Engineer: The target is nucleoside 2-deoxyribosyltransferase from Verrucomicrobiota: MDTKKVYLAGCLFDLRHLAGNAMLGEQIESRSNGRYGVYLPQDYEPESLGAKAIRDSDFEGLLDCQAAVIQYDGTELDSGTVVEFMAAKFADIPCVLLRTDFRKGGDRNDDPWNLMCSFYPRSVSLVVDAMHLYVECGHAEIGGVKASENAIERLAELVVGKLDEVVAMDPVAVEGVDRNVALRRLLGM

The starting minibinder is: GLKEIVDSVKDDSLASALPAMYFIMERYGKPEEAKEAIMEIIKRNPKYFPGATKEDVEELVKSYPN

In silico complex, binder last:
């Protein structure tokens, strides 16, 4: 019915991550046919205020969303992304845990990421071998740029499917209690 | 147990505090002990939970099933 706002969490501290996040966000919006609007934290710069005001601005973006995509690439999890994931779980926000890194990381054979970040309610995992996808999209024939664009389009289709799955899951919060408001109070927001 | 969860929290570390508080609320069926454990975590992380009260913790604990 109404467009759900989706927070795209993940590393954003270099140009490749900024570009990848922007491309993925755009494709999630497009492939969802208006079901999802993507909030990219990198697009929202807080005013030059104290550290708490900056933190509150970041959390406001997340806590105003109805779902989150949590990007867990790399051999070590980004601590800011872990904080955002846990805040989302506190607030009973459904999450897609996305990993595209095709290398082993953490407890690789049993779990592609740290076990403390797995097995939460209203959360689903999506693990995609990025190299396989890049090859399938024909990088040798059409070039890396076009193959990357097509790969992100295909990835977004999979993410939208997982978002549809998690937003359909029942809330875990006690009826009539707003966990989002309760968490904001603890954080002094 | 609760003691191990609380002991895993580092001072002034939101990344360690939020998971610990979540596990206490999700998995613990004794609300009074959960409230006290969460209060201890908040006191060890004052810059992230400024002005948090016992009432704020009680509201949060009530929001989770036993």
């Amino acid at each position: 019915m109404d467009t759900k706002k989706v927070y795209l969490a993940g590393c954003l501290f270099d140009l490749r991550h900024l570009a990848g996040n922007a491309m993925l966000g755009e494709q999630i919006e497009s492939r969802s046919n208006g079901r999802y609007g993507v909030y990219l934290p990198q697009d929202y710069e807080p005013e030059s205020l104290g550290a708490k005001a900056i933190r509150d601005s970041d959390f406001e973006g997340l806590l105003d969303c109805q779902a989150a995509v949590i990007q867990y690439d790399g051999t070590e999890l980004d601590s800011g992304t872990v904080v955002e994931f846990m805040a989302a779980k506190f607030a009973d926000i459904p999450c897609v845990l996305l990993r595209t890194d095709f290398r082993k990381g953490g407890d690789r054979n049993d779990d592609p990421w740290n076990l403390m970040c797995s097995f939460y309610p209203r959360s689903v995992s999506l693990v995609v071998d990025a190299m396989h996808l890049y090859v399938e999209c024909g990088h040798a024939e059409i070039g890396g740029v076009k193959a990357s664009e097509n790969a992100i389009e295909r990835l977004a289709e999979l993410v939208v499917g997982k978002l549809d799955e998690v937003v359909a899951m029942d809330p875990v919060a006690v009826e009539g209690v707003d966990r989002n408001v309760a968490l904001r109070r603890l954080l002094g927001m | 147990g609760l003691k191990e969860i609380v002991d895993s929290v580092k001072d002034d570390s939101l990344a360690s505090a939020l998971p610990a508080m979540y596990f206490i609320m999700e998995r613990y069926g004794k609300p009074e002990e959960a409230k006290e454990a969460i209060m201890e975590i908040i006191k060890r992380n004052p810059k992230y939970f400024p002005g948090a009260t016992k009432e704020d913790v009680e509201e949060l604990v009530k929001s989770y099933p036993n």

Analyst: All the structures and binding effects we discuss are computed predictions, not measurements.

Engineer: If a binder with tyrosine in place of Phe49 were built, would it beat the starting design, our first reference?

Analyst: Probably not; it is predicted to fall short. Phe49 sits in a binder loop, against the target's Leu186 and Leu187. With tyrosine, the binder has no reliable placement on the target. Those nonpolar leucines may offer the added hydroxyl no partner. Phe49 stays.

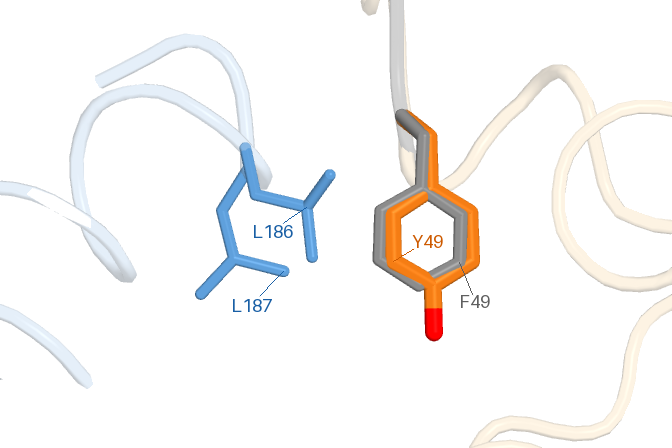
Tyrosine (orange) in place of Phe49 (gray), with the target's Leu186 and Leu187 in blue. These views use one predicted model apiece and draw its polar contacts as dashes; the description keeps to bonds found in a majority of the models.

Engineer: What would you expect from isoleucine in place of Leu18?

Analyst: Expect weaker binding, likely. Leu18, in the binder's second helix, rests against the target's Met86 and Phe90, and the variant's bound position is uncertain. Isoleucine is the same size but branches nearer the backbone, so shape seems to matter. We keep leucine.

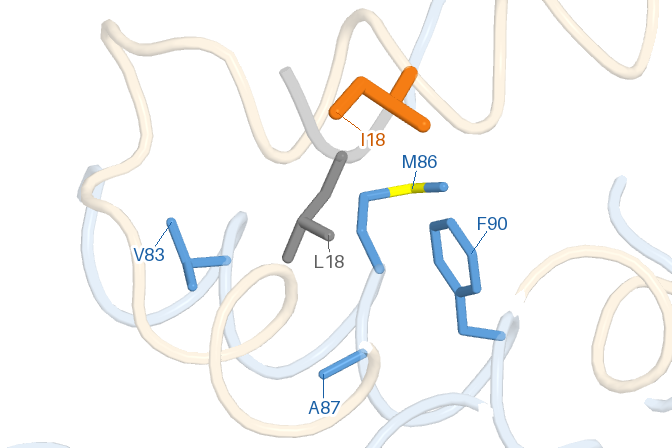
Isoleucine in place of Leu18, overlaid on the earlier design's pose, with target residues Val83, Met86, Ala87 and Phe90.

Engineer: How would glycine in place of Tyr64 change the interaction?

Analyst: By the prediction, hardly at all. Tyr64, in the binder's tail, hydrogen-bonds to the target's Phe90 backbone and to its Arg179, which it also lies against. Glycine gives that up and only grazes target Val174, while binder Ser63 loses its backbone hydrogen bond to that valine. New contacts, such as binder Ala52 with target Leu186, may compensate. The reference stands.

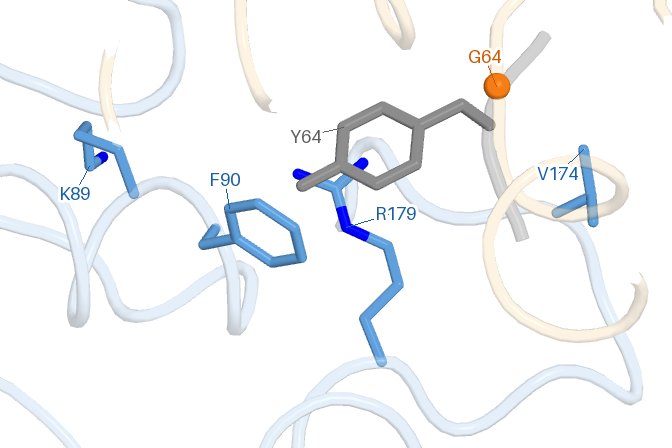
Glycine in place of Tyr64, with target residues Lys89, Phe90, Val174 and Arg179.

Engineer: Would glutamine in place of Tyr64 beat the reference?

Analyst: Most likely, yes; predicted binding improves, and this becomes the reference. Like glycine, glutamine drops the tyrosine's contacts and just brushes target Val174. Binder Ala52 again meets target Leu186, and binder Leu18 shifts from target Phe90 to Ala87. The ring appears dispensable, but the contacts don't clearly explain why glutamine does better than glycine.

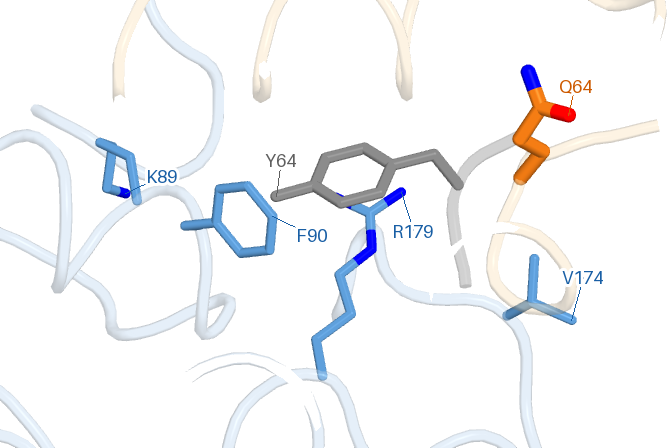
Glutamine in place of Tyr64, with target residues Lys89, Phe90, Val174 and Arg179.

Engineer: What should I expect from leucine in place of Met39?

Analyst: Expect roughly unchanged binding. Neither side chain keeps contact with the target from this spot in the binder's third helix, which may be why the replacement matters little. Met39 stays.

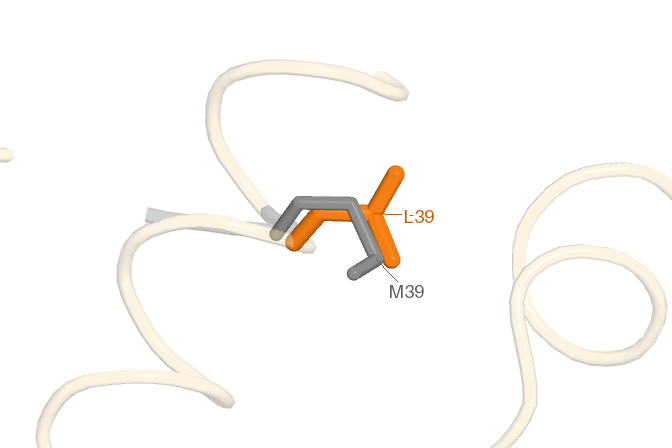
Leucine in place of Met39, with no target residue near enough to show.

Engineer: How would glutamate in place of Pro19 affect binding?

Analyst: It is predicted to weaken it. Pro19, in the binder's second helix, nestles against target Met86, and with glutamate no dependable complex emerges. A charge probably suits that nonpolar neighbor poorly. We keep proline.

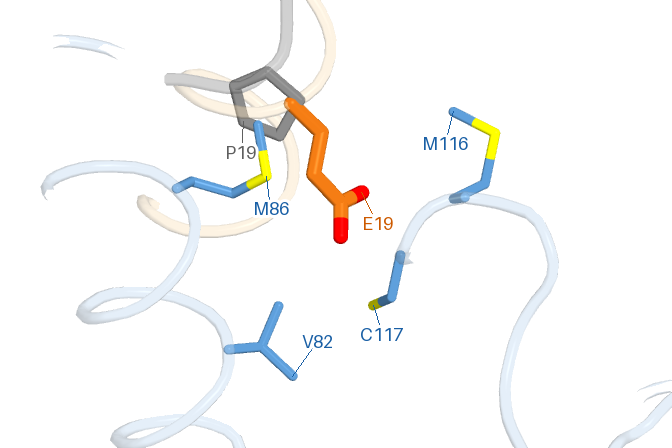
Glutamate in place of Pro19, with target residues Val82, Met86, Met116 and Cys117.

Engineer: Would a variant with alanine in place of Met21 outdo the reference?

Analyst: Probably not; its computed binding is weaker. Met21 reaches from the binder's second helix to target Phe90. Alanine is presumably too short to cover that ring, and the variant cannot be placed with confidence. Methionine remains.

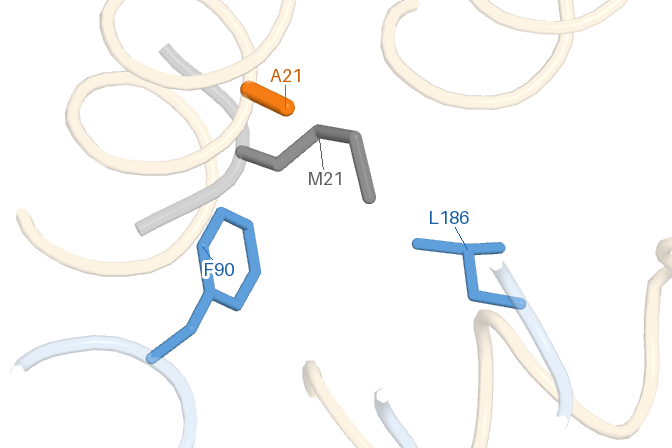
Alanine in place of Met21, with target residues Phe90 and Leu186.

Engineer: What would you expect with tyrosine in place of Glu59?

Analyst: Expect stronger binding, probably. Glu59, in the binder's fourth helix, only skims target Val177. Tyrosine lies against the target's Val177, Val181, Ala182 and Arg185 and hydrogen-bonds to its Asp178 backbone. Binder Asp56 also settles against that arginine. The ring seems to cover a largely nonpolar patch while the hydroxyl finds a partner. This is the new reference.

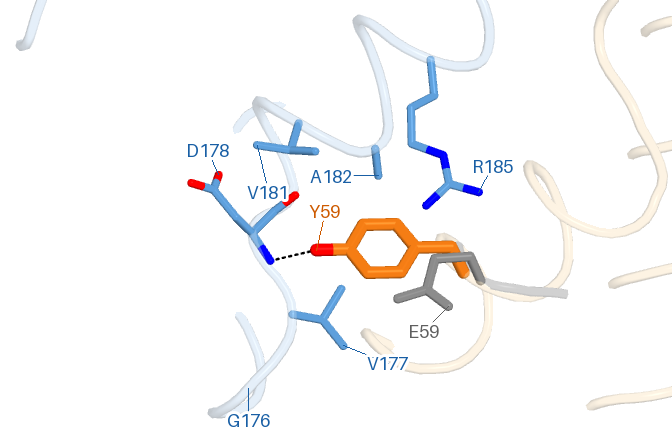
Tyrosine in place of Glu59, with target residues Val177, Asp178, Val181, Ala182 and Arg185.

Engineer: How would glutamate in place of Pro65 change the interaction?

Analyst: It would weaken it, according to the prediction. Pro65, in the binder's tail, lightly touches target Val174 and Arg179; glutamate keeps only the touch on the valine. Binder Ser63 also loses its hydrogen bonds to that arginine, so the cost may be indirect. Proline stays.

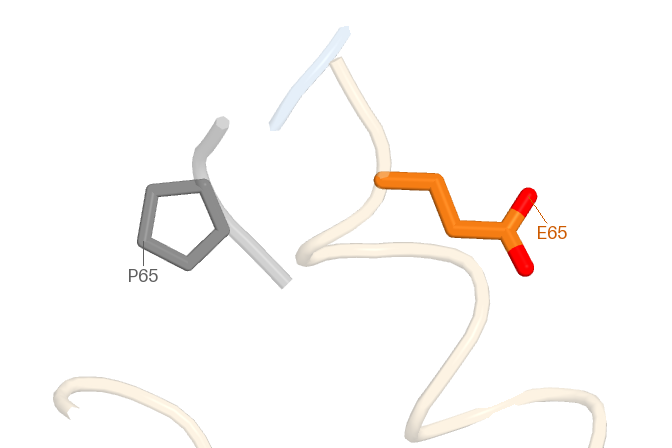
Glutamate in place of Pro65, with the old binder overlaid on the new pose and no target residue near enough to show.

Engineer: Would leucine in place of Tyr48 beat the reference?

Analyst: Most likely, yes; modelled binding is stronger, and we carry it forward. This binder loop residue hydrogen-bonds to target Arg55 through its backbone, so the bond survives the replacement. Elsewhere, binder Ser63 loses a backbone hydrogen bond to target Arg179. The contacts don't explain this round's gain.

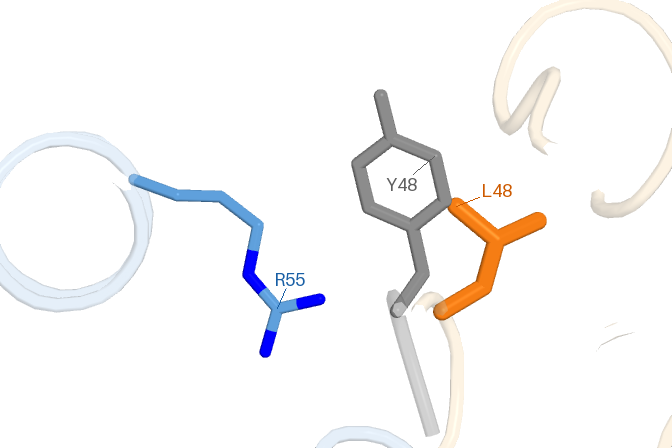
Leucine in place of Tyr48, with target residue Arg55.

Engineer: What do you expect from tyrosine in place of Glu26?

Analyst: Expect tighter binding, probably. Glu26, in the binder's second helix, forms a salt bridge with target Arg179. Tyrosine instead leans on both that arginine and target Phe90. Binder Ala15 also gains contact with target Ser79, and binder Lys62 with target Val177. Burying surface under a ring may be worth more here than pairing charges. Tyr26 joins the reference.

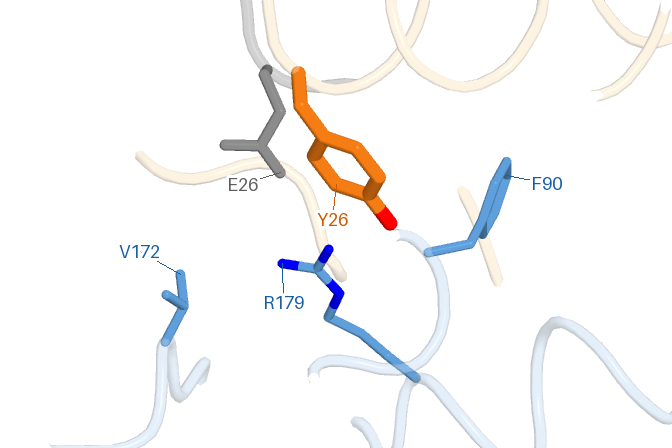
Tyrosine in place of Glu26, with target residues Phe90, Val172 and Arg179.

Engineer: How would methionine in place of Leu18 alter binding?

Analyst: It is predicted to weaken it greatly. In the reference, binder Leu18 meets target Ala87, while methionine reaches target Met86 and Phe90 as well, so lost contacts don't explain the drop. Together with the isoleucine round, this suggests that the site prefers leucine's particular shape. Leucine stays.

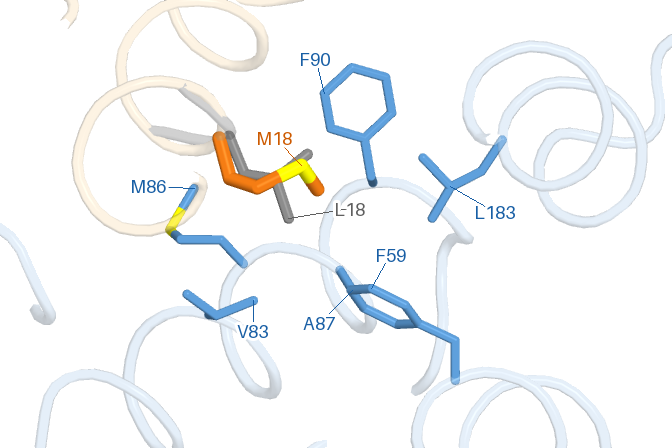
Methionine in place of Leu18, with target residues including Met86, Ala87 and Phe90.

Engineer: If valine were put in place of Tyr59, would that beat the reference?

Analyst: Probably not; it is expected to fall short. Valine scarcely reaches target Val177 and Ala182, and loses the tyrosine's other contacts, including the hydrogen bond. The salt bridge from binder Asp56 to target Arg185 goes too. Being nonpolar is apparently not enough without the ring's reach, so we keep Tyr59.

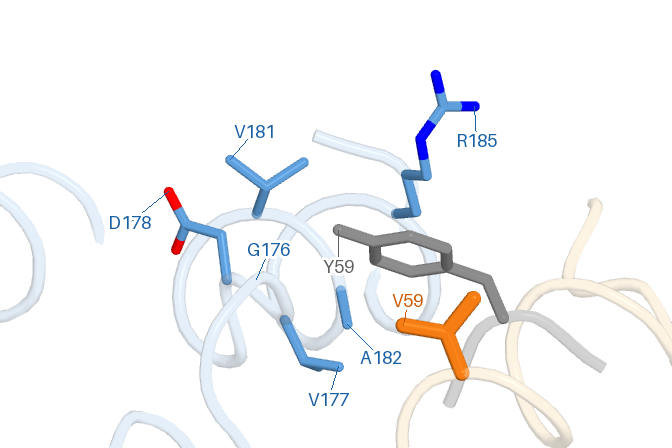
Valine in place of Tyr59, with target residues Val177, Asp178, Val181, Ala182 and Arg185.

Engineer: What would you expect from asparagine in place of Arg27?

Analyst: Expect much weaker binding, likely. Arg27, in the binder's second helix, only grazes target Phe119, and asparagine makes no lasting contact. So small a loss doesn't account for so large a drop. Asparagine favors helices less than arginine does, which might contribute. Arg27 stays.

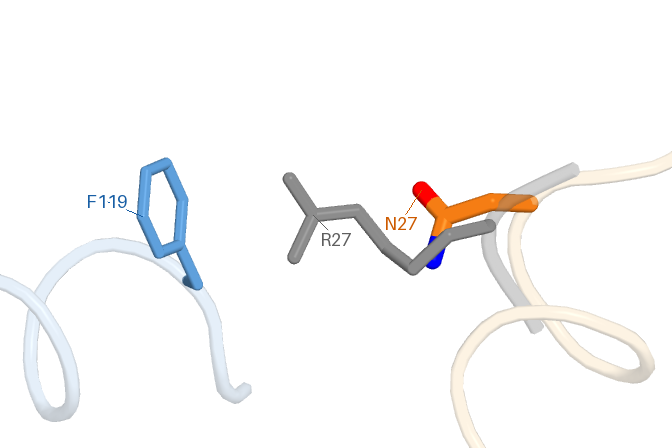
Asparagine in place of Arg27, with target residue Phe119.

Engineer: How would alanine in place of Val57 change the interaction?

Analyst: It is predicted to weaken it sharply. Val57, in the binder's fourth helix, has a glancing contact with target Leu186 that alanine lacks. That hardly explains the effect, though valine may also support the binder's own fold. The reference is unchanged.

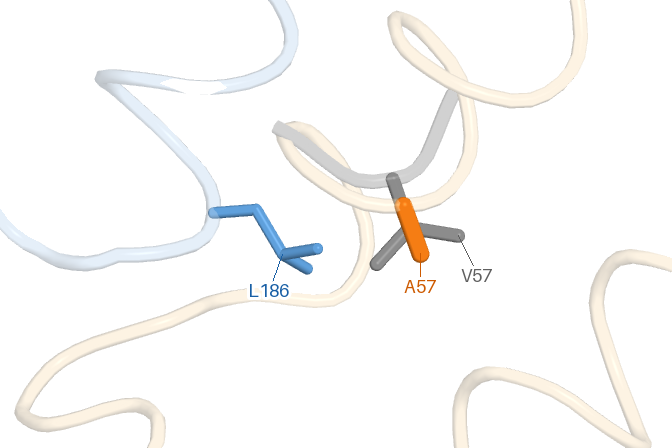
Alanine in place of Val57, with target residue Leu186.

Engineer: Which design is best overall?

Analyst: The one with tyrosine in place of Glu26, leucine in place of Tyr48, tyrosine in place of Glu59 and glutamine in place of Tyr64. It is predicted to bind far better than the start, with a confidently modelled interface. Its sequence is: GLKEIVDSVKDDSLASALPAMYFIMYRYGKPEEAKEAIMEIIKRNPKLFPGATKEDVEYLVKSQPN

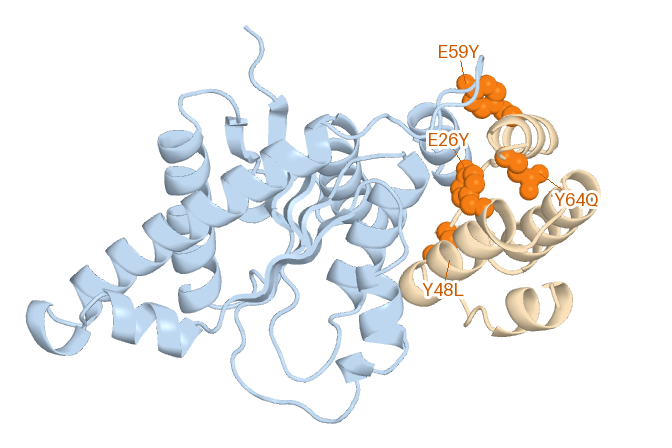
The final complex, with the target pale blue, the binder pale orange and the side chains that differ from the start as orange spheres.

Engineer: What does this target want from a binder?

Analyst: The predictions favor well-fitted nonpolar side chains over the target's Met86, Ala87 and Phe90, supplied by binder Leu18, Pro19 and Met21. Binder Leu14, Tyr22 and Leu60 extend that surface, though no round tests them. The target's Leu186 and Leu187 are better served by phenylalanine than tyrosine at binder position 49.

They also favor tyrosine over glutamate at binder position 26, against target Phe90 and Arg179, and at binder position 59, along the target's stretch from Val177 to Arg185. Binder Leu48 and Gln64 help, and Arg27 and Val57 are worth keeping, for reasons the contacts leave unclear.

They argue against glutamate at binder positions 19 and 65, shrinking the side chains at 21, 27, 57 or 59, and reshaping Leu18, even when the replacement touches more of the target.